A helix-borne tryptophan is the most distinctive residue of the site examined here, where it sits among charged, polar and hydrophobic neighbours. The target is a bacterial ABM domain-containing protein, and the binder is a nanobody (VHH). All structures and outcomes described here are model predictions, and none comes from an experiment.

Target sequence: MWRSDDGPILFRNTMRITDGHLEEFRDAVRRAVEFVEAHGPQLMVDVFVDEERMVAHSYQLYRDSDAIREHWQLSDPYIRGVMEHCAVESFEVHGDPDDDIRAGLRPMAEGGVPLTITGRTVGFARFV

Starting nanobody: QVQLQESGGGLVQAGGSLRLTCALSERLSRAYALGWFRQPPGKEREFVASLRLSDGSTHYTDSVKGRFTISRDNAENTLYLQMNSLKTEDTAVYYCAAKFGPFGYSAEDYHYWGQGTQVTVSS

Predicted starting complex, target first:
């Protein structure tokens, strides 16, 4: 059980898929998730697509801020590949990322993307 | 603690060469990108060159392409700017900088800065 800001960090990224790019988006996401499963630092990555609305939700769980920095560095070409087929509609951070992560996210908010960072009250995870 | 410290500035004649060095604290090995900026006398700070750590790709402002080379030594945790064929318009205070996120491309998106080193190119 985690209390306050001593647990992992969860990113929820809501992406609007570019019209006509649904298959390209799926292919790019598949490649990115396969790479991260094999090589990335995330504890969990889960991506959901609503085809009628052309919106995707990505949930990524990181042990700490170092894992986020590692992902941004290691997975950069795959992140860019996905972003060729969508735009970030909103971005939610749950937990307590450090100042470097907060600074790294700020340009997105300054570009008009709704960004929220919300601290943990309490939580746990159990994977069978 | 994050530290960036420039060195290697000085006075050089036009056509000459100079190599700037930026000593990086260990934490900056996890940065997304490293860059060089400059502030000419009486002007705003402007982008010179950047290096993306994920793939080593580099970008240069047009006025320095072919003359300047950004590079990094991982073992010494050091960023370099090799400046060749220097011109009087290259006179500026040069800054190294680092950013930790993939978003944004301007000076405002770089979060850590050195103190600067003066480069003066005389005719």
């Amino acid at each position: 059980m985690w209390r306050s800001d001593d647990g992992p960090i969860l990113f929820r990224n809501t992406m609007r898929i570019t019209d006509g790019h649904l298959e390209e988006f799926r292919d790019a996401v598949r490649r990115a998730v396969e790479f991260v499963e094999a090589h990335g630092p995330q504890l969990m990555v889960d991506v959901f697509v609503d085809e009628e609305r052309m919106v995707a939700h990505s949930y990524q769980l990181y042990r700490d801020s170092d894992a986020i920095r590692e992902h941004w560095q290691l997975s950069d070409p795959y992140i860019r590949g996905v972003m060729e087929h969508c735009a970030v509609e909103s971005f939610e951070v749950h937990g307590d990322p450090d100042d470097d992560i907060r600074a790294g996210l700020r340009p997105m908010a300054e570009g008009g993307v709704p960004l929220t960072i919300t601290g943990r009250t309490v939580g746990f995870a159990r994977f069978v | 603690q994050v530290q960036l410290q420039e060195s290697g500035g000085g006075l050089v004649q036009a056509g000459g060469s100079l190599r700037l060095t930026c000593a990086l604290s260990e934490r900056l090995s996890r940065a997304y990108a490293l860059g060089w900026f400059r502030q000419p006398p009486g002007k705003e700070r402007e982008f010179v060159a950047s290096l993306r750590l994920s793939d080593g790709s580099t970008h240069y402002t047009d006025s320095v392409k072919g003359r300047f080379t950004i590079s990094r030594d991982n073992a010494e945790n050091t960023l370099y700017l090799q400046m060749n064929s220097l011109k009087t318009e290259d006179t500026a205070v040069y800054y190294c900088a680092a950013k930790f996120g993939p978003f944004g491309y301007s000076a405002e998106d770089y979060h850590y800065w050195g103190q600067g080193t003066q480069v003066t190119v005389s005719s």

Numbering runs sequentially along each chain and follows no antibody scheme. In the starting model, CDR1 forms a salt bridge from R27 to target D100 and backbone hydrogen bonds from S29 and A31 to target Q73. Binder Y32 in CDR1 and R52 and S54 in CDR2 converge on target D76. In CDR3, P102 rests against the tryptophan, target W72, while F103 lies against target L105, P107 and M108. This design is the first running best.

## Trial 1: P102G and A107E

The CDR3 mutations P102G and A107E together leave the modelled interface essentially unchanged. Binder P102 rests against target W72, whereas glycine only grazes it. Binder position 107 makes no lasting contact with the target as either alanine or glutamate. The reduced packing carries no evident net cost, although the effects of the two mutations cannot be separated. Neither is kept.

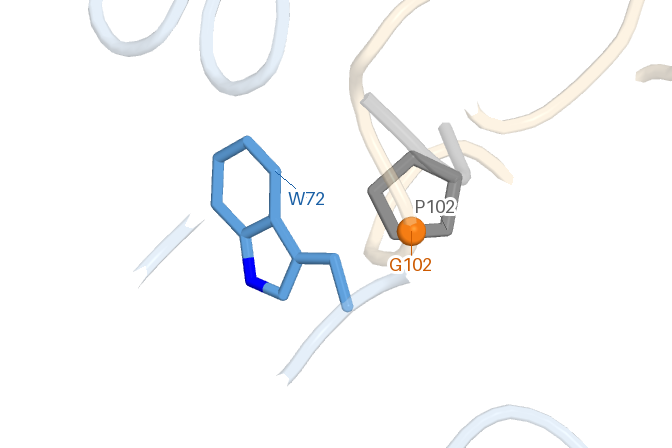
Binder mutation P102G beside target W72, with the old side chain in gray, the new one in orange and the target in blue. The close-ups each come from a single predicted structure, whose polar contacts are dashed; a bond that most other predictions lack is treated as absent in the text.

## Trial 2: F103W

F103W, in CDR3, is predicted to stabilize the complex. The phenylalanine contacts target L105, P107 and M108. The tryptophan retains L105 and M108 and, in this model, exchanges P107 for target W72. Its larger ring system plausibly spans this hydrophobic surface better, reaching residues that lie far apart in the target sequence. F103W enters the running best.

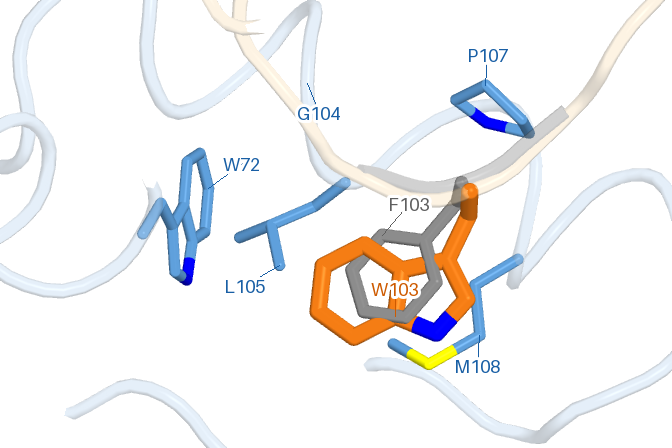
Binder mutation F103W with target W72, G104, L105, P107 and M108.

## Trial 3: R52K and S54G

With R52K and S54G in CDR2, the modelled interface improves. Lysine keeps the arginine's salt bridge to target D76 and likewise sits near the positive charge of target R80. Glycine gives up the serine's hydrogen bond and packing with D76 and only brushes target Q73. The salt bridge between binder D55 and target R80 also disappears.

These losses do not explain the gain, and this trial alone cannot assign it to either mutation. Both are carried forward.

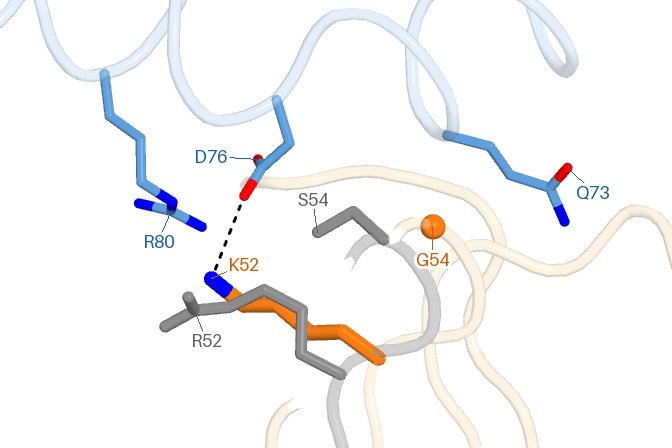
Binder mutations R52K and S54G with target Q73, D76 and R80.

## Trial 4: R30N and W103F

Combining R30N in CDR1 with W103F in CDR3 is predicted to impair binding. In the running best, binder R30 forms a salt bridge with target D66 and lies against target R69, and asparagine keeps only the latter contact. At binder position 103, phenylalanine still meets target W72, L105 and M108, but with a smaller ring. A cost from undoing F103W would agree with trial 2, though R30N may also contribute. The running best retains R30 and W103.

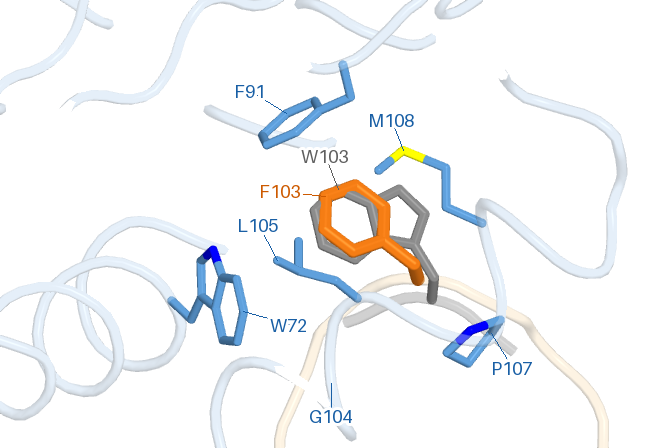
Binder mutation W103F among target W72, F91, L105, P107 and M108.

## Trial 5: G101L

G101L, in CDR3, is predicted to destabilize the complex severely. The glycine makes only glancing contact with target W72 and G104. With leucine, the nanobody cannot be placed reliably on the target, so no new contacts can be described. The loop may need the small size of glycine here, or a backbone conformation that other residues adopt less readily. G101 stays.

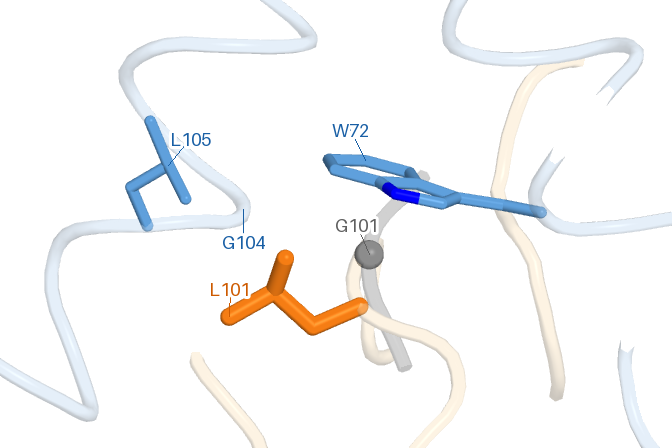
Binder mutation G101L with target W72, G104 and L105.

## Trial 6: R30Y

When R30Y is introduced in CDR1, the modelled interface deteriorates. The arginine's salt bridge to target D66 and its packing against target R69 give way to marginal contact with target R69 and Q73. One reading is that the loop must accommodate a bulky ring that offers little in return. The trial does not establish that the salt bridge itself matters. The mutation is discarded.

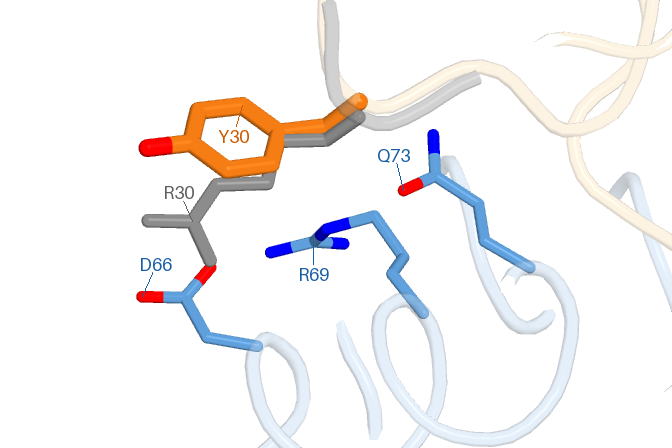
Binder mutation R30Y with target D66, R69 and Q73.

## Trial 7: P102W

The CDR3 mutation P102W is predicted to impair binding. Tryptophan preserves the proline's contact with target W72, reaches target I79 and M83, and adds a backbone hydrogen bond to target R80. However, binder W103 loses its own contact with W72. Binder D109 also moves away from the like charge of target E110, which would ordinarily help.

The new contacts may come at the expense of a loop shape that suits W103. The running best keeps P102.

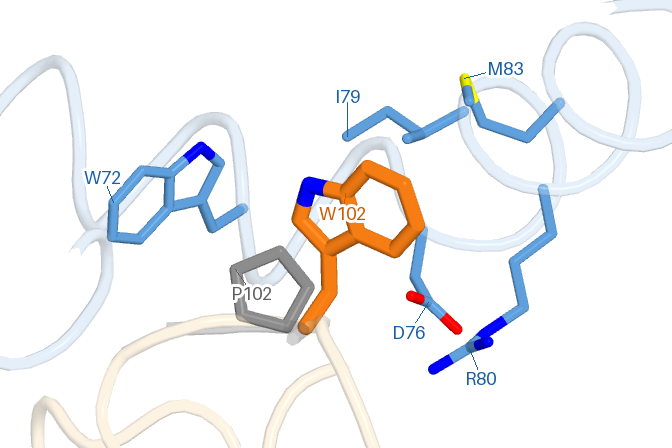
Binder mutation P102W with target W72, D76, I79, R80 and M83.

## Trial 8: Y112D

Y112D, at the end of CDR3, makes no appreciable difference to predicted binding. The tyrosine hydrogen-bonds to target D100, whereas aspartate places a negative charge near that acidic residue. Binder F100 also loses contact with target R69. Both changes look unfavorable, so the contacts do not account for the neutral result. With no gain from the mutation, Y112 remains.

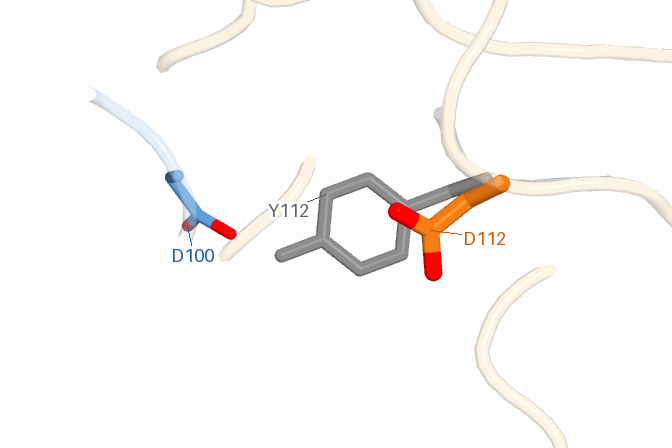
Binder mutation Y112D beside target D100.

## Trial 9: P102Y

P102Y, in CDR3, is predicted to destabilize the complex. Tyrosine keeps the contact with target W72 and adds target I79, but binder Y32 no longer lies against W72. As with P102W, an aromatic ring at this position coincides with another binder residue losing W72. Glycine was tolerated alongside A107E in trial 1, so added bulk is a likelier cause than the removal of proline. The mutation is not retained.

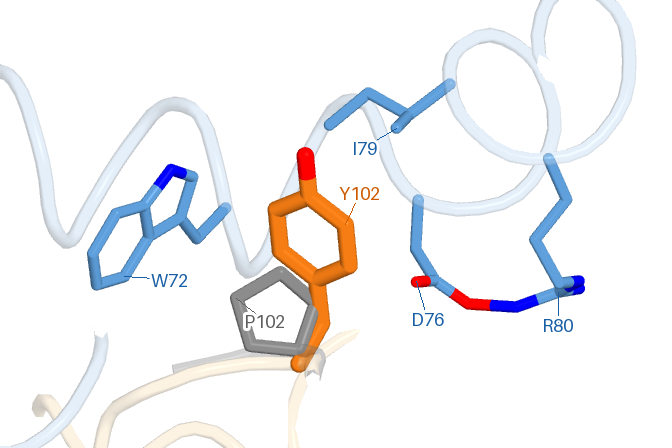
Binder mutation P102Y with target W72, D76, I79 and R80.

## Trial 10: R30G

With R30G in CDR1, the modelled interface improves. The salt bridge to target D66 and the packing against target R69 are lost, and glycine only skims target R69 and Q73. Direct contacts therefore do not explain the gain.

Glycine may relieve crowding or let the backbone settle between binder S29 and A31, both of which hydrogen-bond to Q73. Tyrosine and asparagine would forfeit the salt bridge without offering the same freedom. R30G joins the running best.

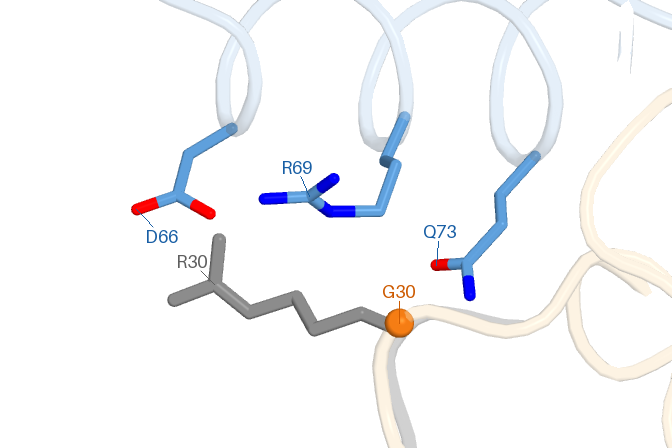
Binder mutation R30G with target D66, R69 and Q73.

## Trial 11: G101N

G101N, in CDR3, is predicted to impair binding. Where glycine makes only faint contact, asparagine presses against target G104 and hydrogen-bonds to its backbone. Elsewhere, binder Y32 and K52 gain hydrogen bonds with target Q73, and K52 moves away from target R80. Meanwhile, binder R27 loses its salt bridge to target D100, and binder S29 loses its backbone hydrogen bond to Q73.

Changes across the other two loops suggest that a side chain here shifts how the whole nanobody sits, which would also fit G101L. Glycine is retained.

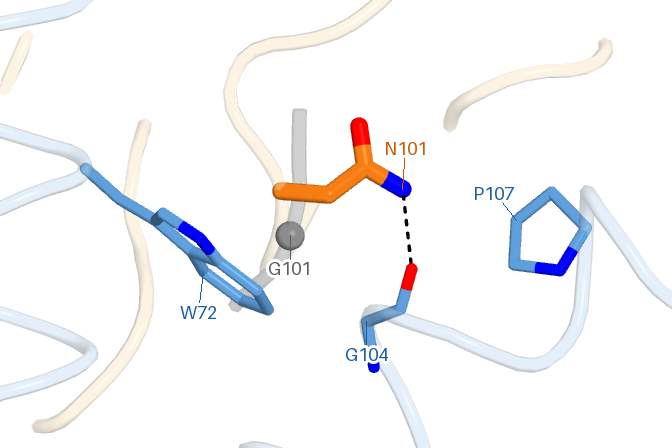
Binder mutation G101N with target W72, G104 and P107.

## Trial 12: F100L

The CDR3 mutation F100L is predicted to improve binding greatly. Phenylalanine lies against target R69 and D100, while leucine contacts only D100. A smaller, nonaromatic hydrophobic side chain may fit more easily and let nearby residues seat better, but the local contacts alone do not explain so large a gain. F100L is carried forward.

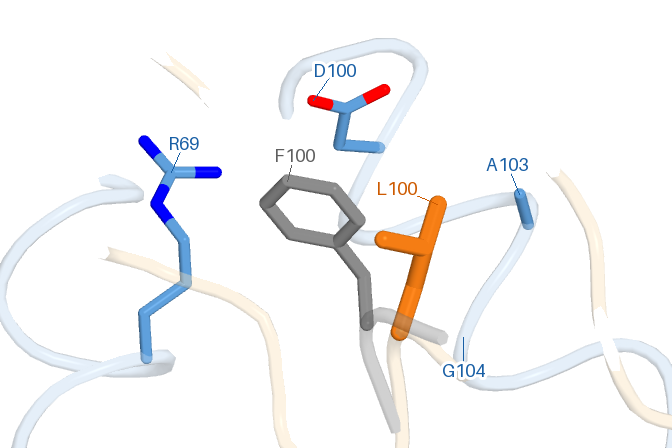
Binder mutation F100L with target R69, D100, A103 and G104.

## Trial 13: A31K

With A31K in CDR1, the modelled interface deteriorates sharply. Lysine keeps the alanine's backbone hydrogen bond to target Q73 but adds no contact of its own. Binder R27 loses its salt bridge to target D100, and binder E26 now lies near that aspartate. The long, charged side chain appears to rearrange CDR1, exchanging an attraction for a repulsion. A31 stays in the running best.

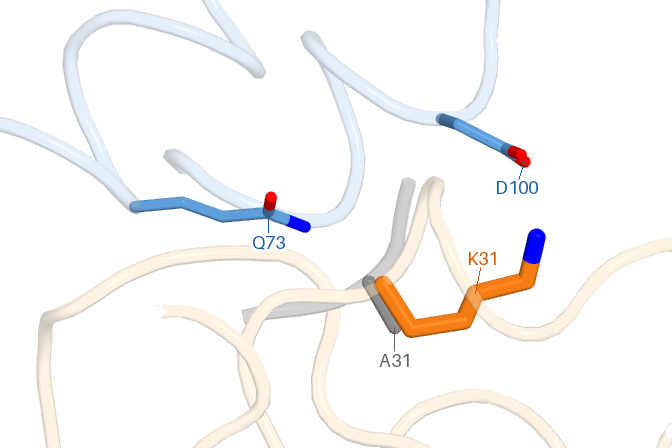
Binder mutation A31K with target Q73 and D100.

## Trial 14: Y112I

Y112I, in CDR3, is predicted to destabilize the complex. In the running best, the tyrosine both hydrogen-bonds to target D100 and rests against it, whereas isoleucine makes no persistent target contact. The lost hydrogen bond is an incomplete explanation, because Y112D also removed it and was neutral in an earlier background. The position may prefer a polar group or accommodate a β-branched side chain poorly. Y112 is kept.

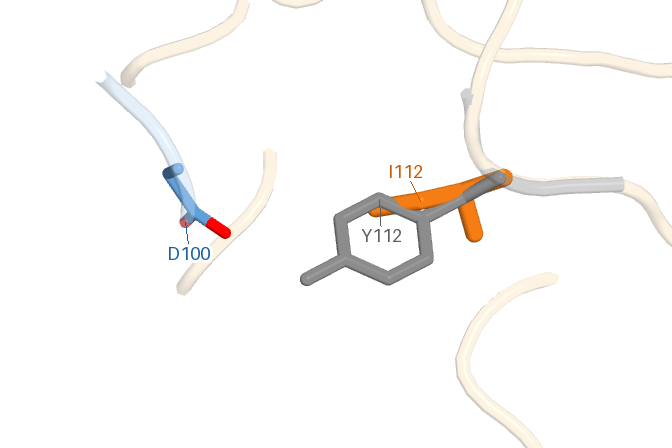
Binder mutation Y112I beside target D100.

## Trial 15: G54M

G54M, in CDR2, is predicted to impair binding severely. Glycine scarcely reaches target Q73, while methionine settles against both Q73 and target L74. Elsewhere, binder Y32 and Y105 lose their hydrogen bonds to target R80, and binder W103 loses contact with target F91. The added bulk probably displaces the nanobody enough to disturb more valuable interactions. The mutation is dropped.

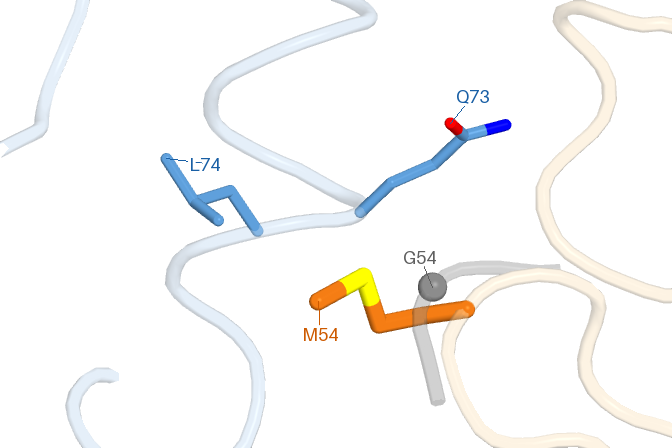
Binder mutation G54M with target Q73 and L74.

## Trial 16: G54S

When G54S restores the starting residue in CDR2, the modelled interface deteriorates. Serine makes fuller contact with target Q73 than glycine does, but binder W103 again loses target F91. This resembles a milder form of G54M, consistent with a cost that grows with side-chain size. It also suggests that S54G contributed to the gain in trial 3, although the background has since changed. G54 remains.

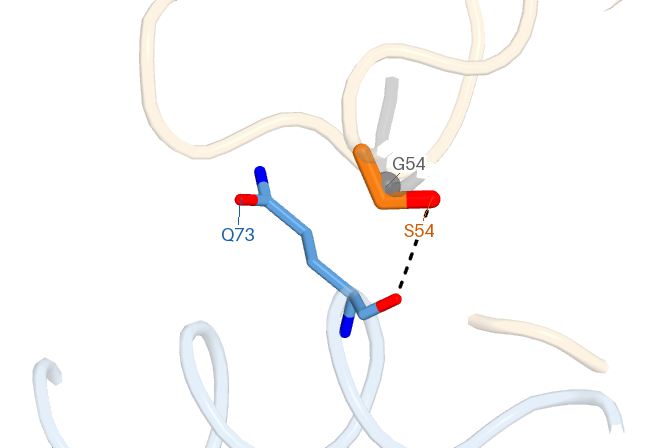
Binder mutation G54S beside target Q73.

## The final design

The best design overall carries R30G, R52K, S54G, F100L and F103W. Its interface is modelled with confidence, and together the mutations are predicted to improve binding greatly over the start.

Final sequence: QVQLQESGGGLVQAGGSLRLTCALSERLSGAYALGWFRQPPGKEREFVASLKLGDGSTHYTDSVKGRFTISRDNAENTLYLQMNSLKTEDTAVYYCAAKLGPWGYSAEDYHYWGQGTQVTVSS

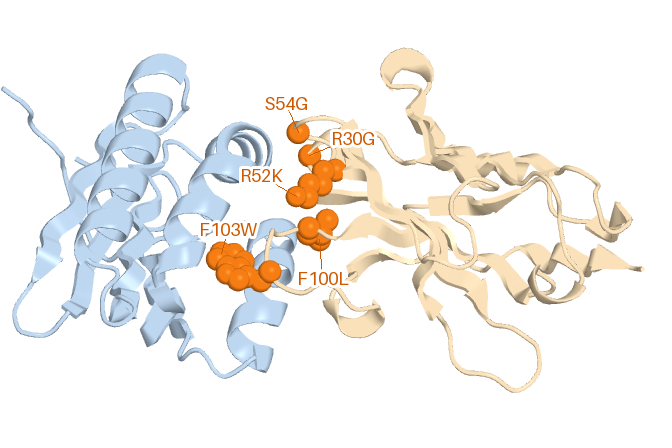
The whole final complex, with the target in pale blue, the binder in pale orange and the side chains that differ from the start as orange spheres.

## What this target wants from a binder

The predictions favor a large aromatic side chain at binder position 103, where tryptophan meets target W72, F91, L105, P107 and M108. Its CDR3 neighbours do best when more compact: leucine rather than phenylalanine at 100, glycine at 101, and proline rather than an aromatic residue at 102.

Polar contacts surround this hydrophobic center in the final model. Binder R27 and Y112 engage target D100, and the backbone at binder S29 and A31 hydrogen-bonds to target Q73. Binder Y32 and K52 hold target D76, while binder Y32 and Y105 hydrogen-bond to target R80. This pattern supports positive charges at binder positions 27 and 52 and tyrosines at 32, 105 and 112. Positions 27, 32 and 105 were never varied, however, and aspartate was tolerated at 112.

The predictions also favor glycine at binder positions 30 and 54, even at the cost of direct contacts. They disfavor tyrosine at 30, lysine at 31, isoleucine at 112 and added bulk at 54, 101 or 102. At those last three positions, larger side chains that gain local contacts consistently give up established ones elsewhere in the modelled interface.